The starting design is a 67-residue minibinder that lays two helices across a largely helical face of its target, a DUF4145 domain-containing protein from Thermus. All structures and binding effects described here are computed predictions, not experimental findings.

Target: MLYPQTGEAPPPHPDMPPAIRELYEEARGVLPASPRASAALLRVALEGLLEEAGNEKGSLADRLKRAHEEGKLTTQTYKLAGVLRLGGNAAAHYELWKIDPSQGQEDREMILALFEFLNEVTEELIAKPKRLEEMEQKLSRKLREEGP

Starting design: RRFFGPSPDEVLEYAALFRRVYERLEERFRRFPDPDERRFYREEAQAMVRSYRRYAREYERFLRRRR

Backbone model:
């Protein structure tokens, strides 16, 4: 059995919530044995990220679209979901998540792109809002300390 | 590098990984209200059972050769 050193999935985003990071790491660990299992775990992780951002209802496609419409995901990230067949109509996105072994090399490249996508979603749904909140709190404290 | 099938320890490790993946998918399948999403998780969980069974049989064949 060969392990492609250069094809390893990227590490999880540092701000990824712990329960979701656990799913991400499990997906990394199973990837050599099954891209299909890896993709399924990444879908669970993605749904968890959306839940962390308050987006709990509907199909995965509906939830990604809603996050984009609410301005929580950039157009570039939402467009990437479409390329990965995550944000399309039900038949298209279900086909991506049902990995076909006859397309082994292409499937692995798509799965690696899913890992990158999870990190982009984490950046936009978790890390950026957190940084903005921290900046607002620091500014509010500074204004109070300069009062009277 | 060399071409060998997985070692007995690797076969057990993969079986354990597939069992854990199954457990995570089953949790979603049981709790997800959307019928299309529930069907997806059910189908993927069934695929994990098939993968688990394949590796378990491979391990059993390995044990028989060691007798």
């Amino acid at each position: 059995m060969l392990y492609p050193q250069t094809g390893e999935a990227p590490p999880p985003h540092p701000d990824m919530p712990p329960a979701i990071r656990e799913l991400y790491e499990e997906a990394r660990g199973v990837l050599p044995a099954s891209p299909r299992a890896s993709a399924a775990l990444l879908r669970v992780a993605l749904e968890g990220l959306l839940e962390e951002a308050g987006n709990e209802k509907g199909s995965l496609a509906d939830r990604l679209k809603r996050a984009h419409e609410e301005g929580k995901l950039t157009t570039q990230t939402y467009k990437l979901a479409g390329v990965l067949r995550l944000g399309g109509n039900a038949a298209a996105h279900y086909e991506l998540w049902k990995i076909d072994p006859s397309q082994g090399q292409e499937d692995r490249e798509m799965i690696l792109a899913l890992f990158e996508f999870l990190n982009e979603v984490t950046e936009e749904l978790i890390a950026k809002p957190k940084r903005l909140e921290e900046m607002e709190q620091k500014l509010s404290r500074k204004l109070r300390e300069e009062g009277p | 590098r060399r071409f060998f099938g997985p070692s007995p320890d690797e076969v057990l490790e993969y079986a354990a990984l597939f069992r854990r993946v199954y457990e995570r998918l089953e949790e979603r399948f049981r709790r997800f209200p959307d019928p299309d999403e529930r069907r997806f998780y059910r189908e993927e969980a069934q695929a994990m059972v098939r993968s688990y069974r394949r590796y378990a049989r491979e391990y059993e064949r390995f044990l028989r050769r060691r007798r």

On the binder's first helix, Tyr14, Leu17, Phe18 and Val21 cover a nonpolar patch around target Val30, Ala33, Ala37 and Leu41, while Arg24 and Arg28 reach target glutamates. On the second helix the charges are reversed: Glu37 pairs with target Arg43, and Glu44 with target Arg36. Residues belong to the binder unless marked as the target's.

In the model, the first variant, Asp36 to Gly with Glu37 to Asp, appears to compromise binding severely. Asp36 only grazes target Tyr94, while Glu37 holds target Arg43 and the backbone of target Leu60. The variant cannot be placed reliably. Glycine may loosen the second helix, but the two effects are not separated.

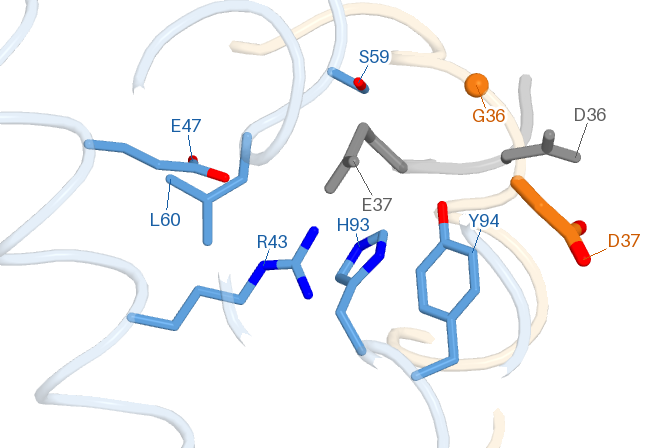
Glu37 to Asp and Asp36 to Gly, overlaid on the earlier pose near target Arg43, Leu60 and Tyr94, with old side chains gray, new ones orange and target residues blue. Throughout, dashed lines are the polar contacts of just the one model drawn; the text goes by what most predictions agree on, which may be fewer bonds.

With Tyr41 to Asn and Glu44 to Arg, the binder is expected to bind far less tightly, and no dependable pose emerges. Asparagine probably cannot reproduce the tyrosine's packing and hydrogen bond to target Glu47, and arginine would face the like charge of target Arg36.

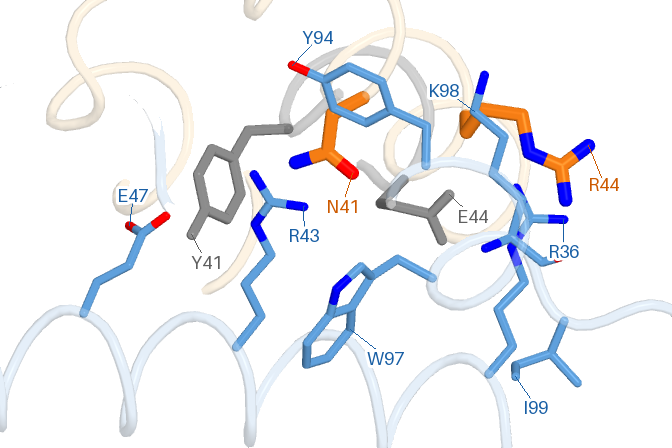
Tyr41 to Asn and Glu44 to Arg, overlaid on the earlier pose near target Arg36, Arg43 and Glu47.

Predicted binding after Glu10 to Gln and Phe62 to His is improved, and this variant becomes the running best. Neither position touches the target consistently, before or after, so the contacts do not explain the gain.

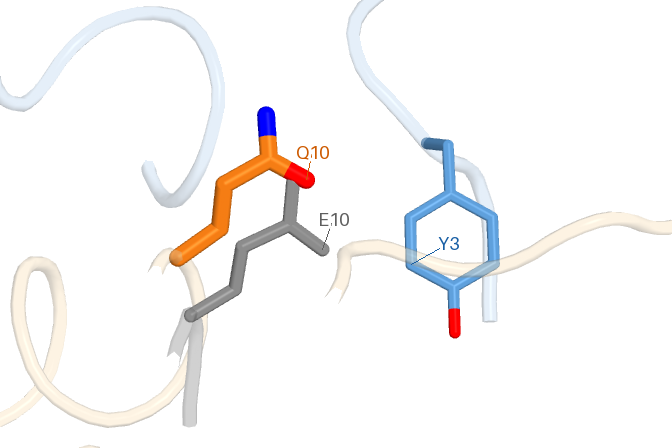
Glu10 to Gln, with target Tyr3.

Val21 to Ala appears to boost modelled binding greatly and is carried forward. Valine rests against target Ala37 and Leu41, and alanine keeps only the latter. The binder shifts, bringing Leu17 onto target Glu26 and Gly29, which suggests that the smaller side chain lets the first helix seat better.

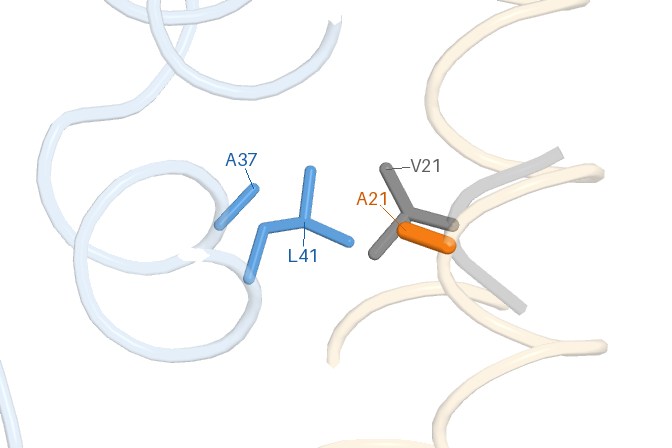
Val21 to Ala, with target Ala37 and Leu41.

With Arg1 to Leu and Glu37 to Asp, the binder is expected to bind more tightly, and both replacements join the running best. Position 1 makes no lasting contact. Asp37 keeps the salt bridge to target Arg43 and the hydrogen bond to target Leu60, but no longer sits close to target Glu47. Reduced repulsion is a plausible benefit, although Leu1 may also contribute.

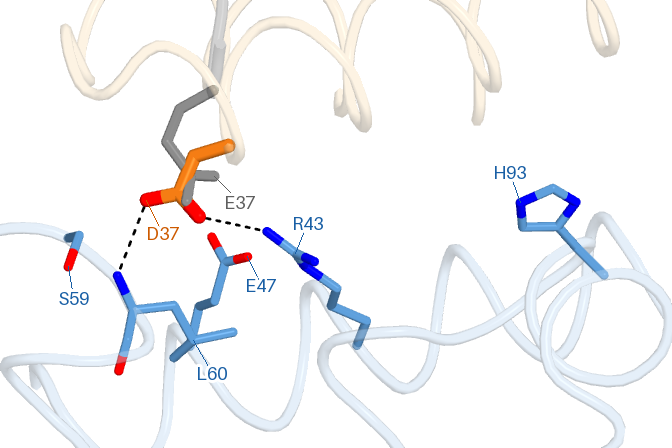
Glu37 to Asp, with target Arg43, Glu47 and Leu60.

Predicted binding after Arg28 to Asn and Phe40 to Gln is sharply reduced, leaving the pose uncertain. The likely costs are Arg28's salt bridges to target Glu47 and Glu51 and the aromatic cover over target Ala40 and Arg43.

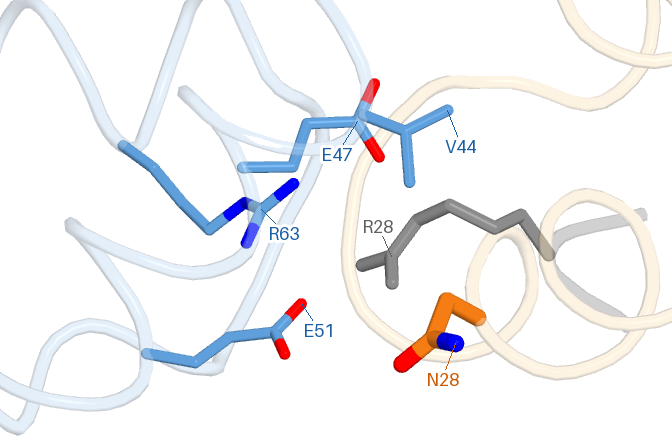
Arg28 to Asn, overlaid on the earlier pose near target Val44, Glu47 and Glu51.

In the model, Arg24 to Tyr with Phe32 to Tyr appears to weaken binding. Tyr24 hydrogen-bonds to target Glu26, and Tyr32, in the connecting loop, to target Glu51 and Arg63. These bonds may not repay the loss of Arg24's salt bridges to target Glu22 and Glu26.

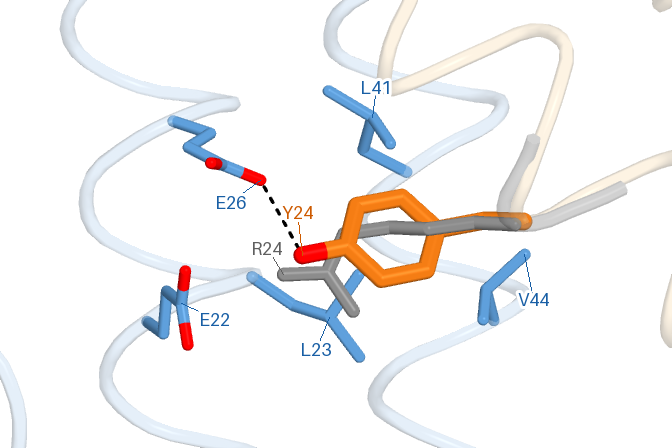
Arg24 to Tyr, with target Glu22, Leu23 and Glu26.

With Arg28 to Gln alone, the binder is expected to bind less tightly. Glutamine still lies against target Val44 and hydrogen-bonds to target Glu47, but the salt bridges to target Glu47 and Glu51 disappear. This acidic patch seems to prefer a positive partner, despite nearby target Arg63.

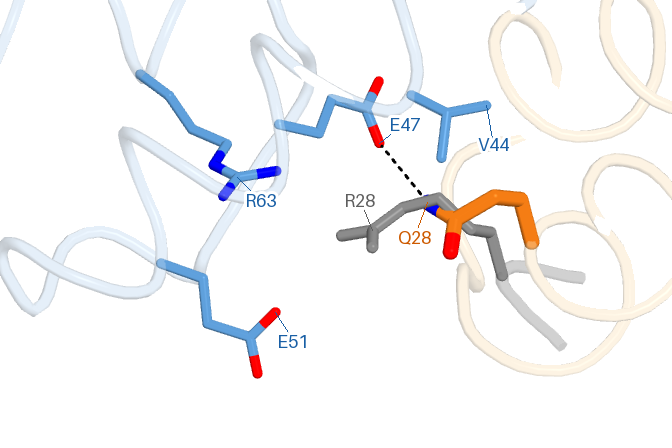
Arg28 to Gln, with target Val44, Glu47, Glu51 and Arg63.

Computed binding after Tyr14 to Pro and Arg31 to Glu is greatly reduced. Position 14 leaves target Ala33, position 31 loses its salt bridge to target Glu51, and the binder moves. Proline, lacking a backbone amide hydrogen, may also distort the first helix.

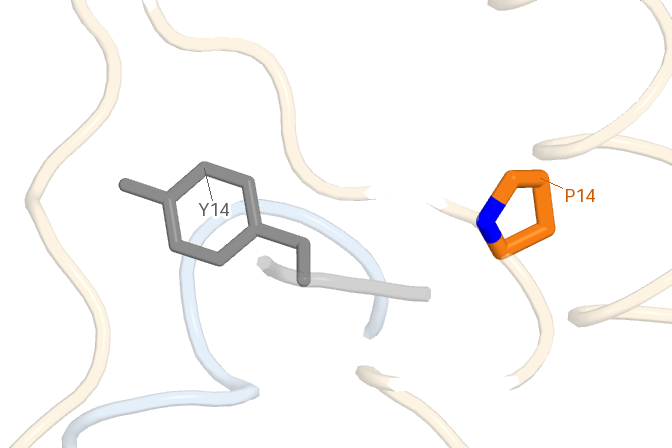
Tyr14 to Pro, with the earlier binder overlaid on the new pose.

Gln10 to Trp with Leu17 to Ile appears to compromise modelled binding severely. Trp10 finds no steady partner, while Ile17 keeps target Val30 but loses target Glu26 and Gly29. Branching nearer the backbone may deny it leucine's reach, though the tryptophan could share responsibility.

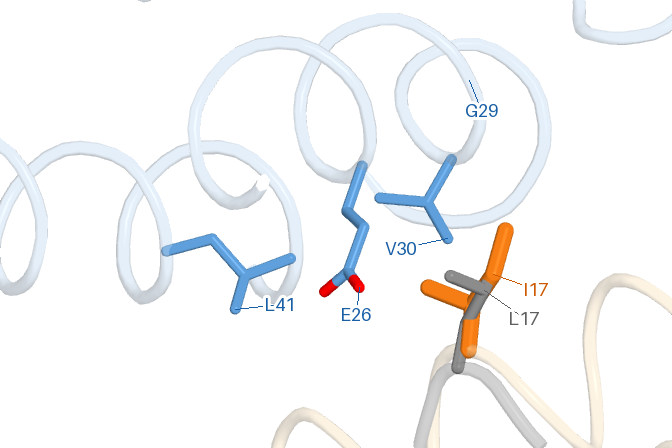
Leu17 to Ile, with target Glu26, Gly29 and Val30.

With Val11 to Ala and Leu17 to Ala, the binder is expected to bind less tightly. Position 11 has no regular target contact in either form, and position 17 again retains only target Val30. The Arg31 salt bridge and Asp37 hydrogen bond also lapse, so the disturbance seems to spread along the interface.

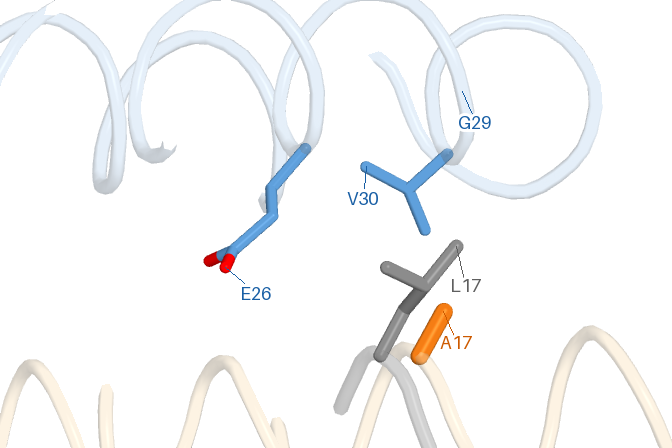
Leu17 to Ala, with target Glu26, Gly29 and Val30.

Predicted binding after Pro6 to Leu and Tyr55 to Trp is much reduced. Of the original residues, only Tyr55 even brushes the target, at its Ala33, and neither replacement engages it. The binder shifts and Leu17 loses target Glu26, but the local contacts do not explain why.

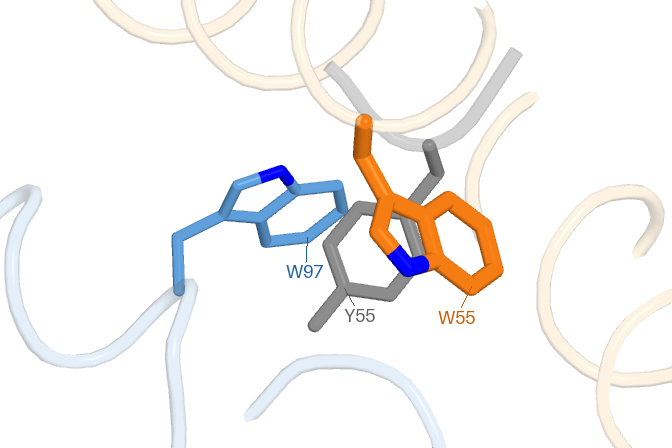
Tyr55 to Trp near target Trp97, with the earlier binder overlaid on the new pose.

In the model, Glu44 to Arg alone appears to undermine binding severely, leaving no reliable pose. Glutamate fits against target Arg36 and Ala40 and forms a salt bridge with that arginine. Reversing the charge probably turns attraction into repulsion, and this replacement is damaging even with Tyr41 intact.

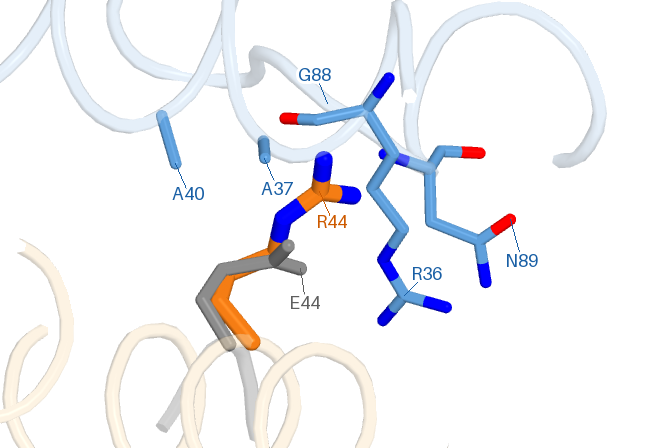
Glu44 to Arg, overlaid on the earlier pose near target Arg36 and Ala40.

With Gln10 to Glu, the binder is expected to bind about as tightly, and the running best keeps Gln10. Neither residue holds a target contact. Because this restores the starting residue, it suggests that the earlier paired gain owes more to His62.

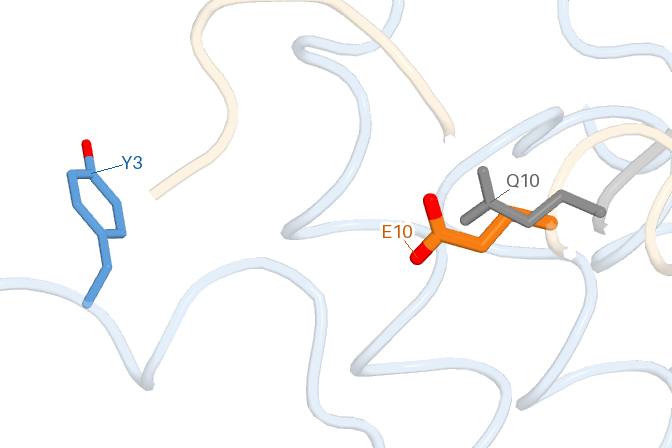
Gln10 to Glu, with target Tyr3.

Computed binding after Leu25 to Gly and Glu44 to Phe is sharply reduced, with no trustworthy placement. Phenylalanine cannot form the salt bridge to target Arg36. Leu25 only skims target Val44, but glycine there may destabilize the first helix.

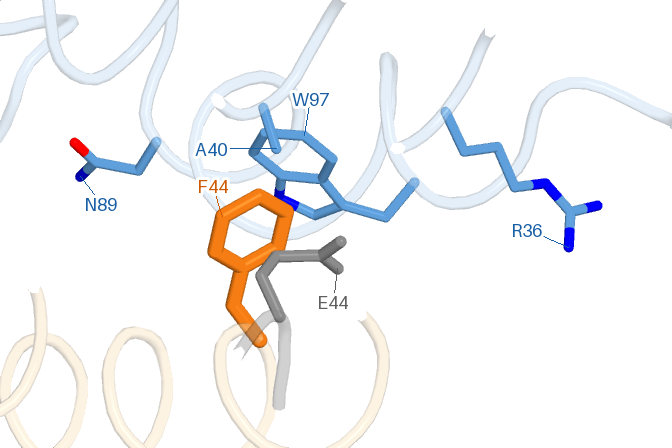
Glu44 to Phe, with target Arg36 and Ala40.

Gln10 to Met with Arg31 to His appears to weaken modelled binding greatly. Met10 gains contact with target Tyr3, but the shorter, mostly neutral histidine loses the salt bridge to target Glu51. In the shifted pose, Asp37 also releases the backbone of target Leu60. These losses plausibly outweigh the new contact.

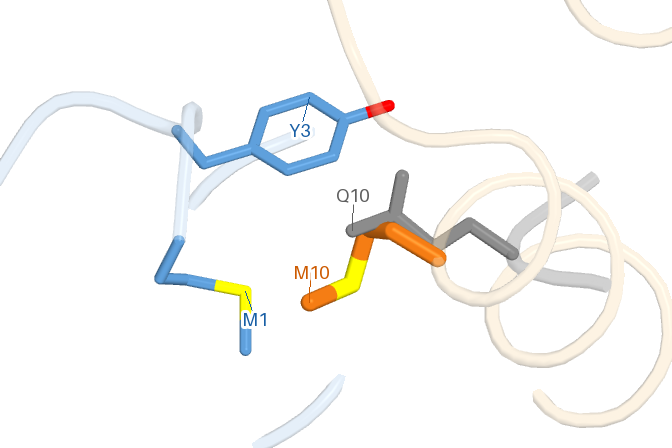
Gln10 to Met, with target Met1 and Tyr3.

With Ala21 to Lys and Asp37 to Ser, the binder is expected to bind far less tightly, and its position is unresolved. Lysine would bring bulk and charge against nonpolar target Leu41, while serine has no charge to offer target Arg43. Either could be responsible.

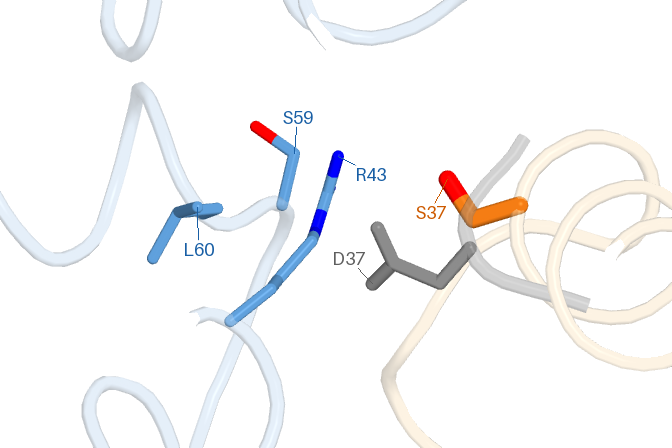
Asp37 to Ser, with target Arg43, Ser59 and Leu60.

Predicted binding after Tyr14 to Glu and Arg28 to Gln is greatly reduced. The pose changes, Glu14 scarcely reaches target Ala33, and Gln28 retains only target Val44. The loss exceeds that of Arg28 to Gln alone, suggesting that tyrosine suits this nonpolar spot better than glutamate.

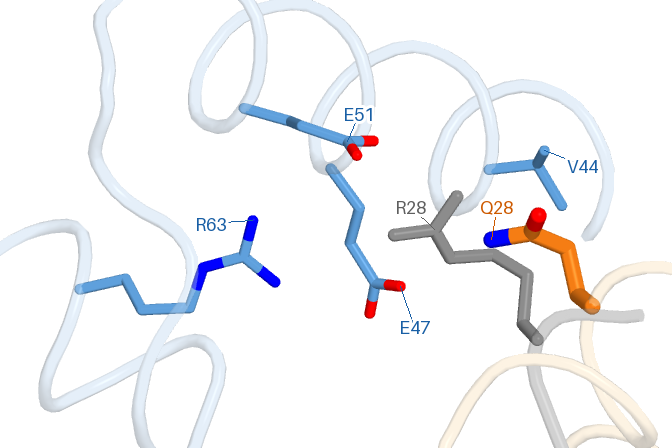
Arg28 to Gln, with target Val44, Glu47 and Glu51.

The best design overall combines Arg1 to Leu, Glu10 to Gln, Val21 to Ala, Glu37 to Asp and Phe62 to His. It is predicted to bind far better than the starting design, through a confidently modelled interface.

Final design: LRFFGPSPDQVLEYAALFRRAYERLEERFRRFPDPDDRRFYREEAQAMVRSYRRYAREYERHLRRRR

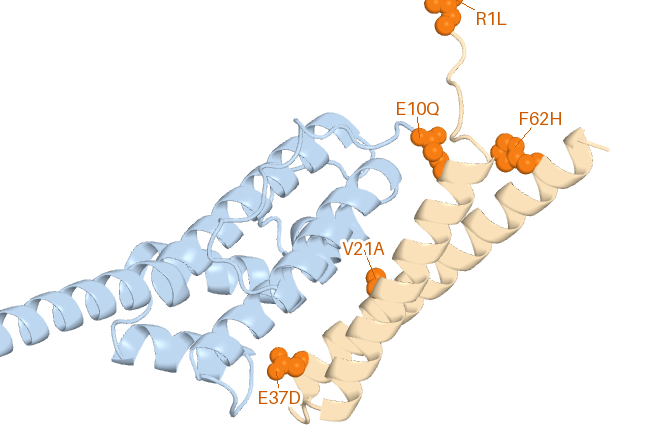
The final complex, with the target pale blue, the binder pale orange and side chains that differ from the start as orange spheres.

Against this target, the predictions favor close nonpolar packing flanked by complementary charges. The packing comes from Tyr14, Leu17 and Phe18, with a small alanine at position 21 facing target Leu41. Arginines at 20, 24, 28 and 31 meet the target's glutamates. On the second helix, Asp37 and Glu44 pair with target Arg43 and Arg36, respectively, and the binder's aromatic Phe40 and Tyr41 lie between them. Single replacements support Ala21, Arg28 and Glu44 most directly; the other preferences rest on paired replacements or contacts alone. The predictions argue against removing or reversing the paired charges, adding bulk at 21, shortening the reach of 17, and putting glycine or proline into the helices.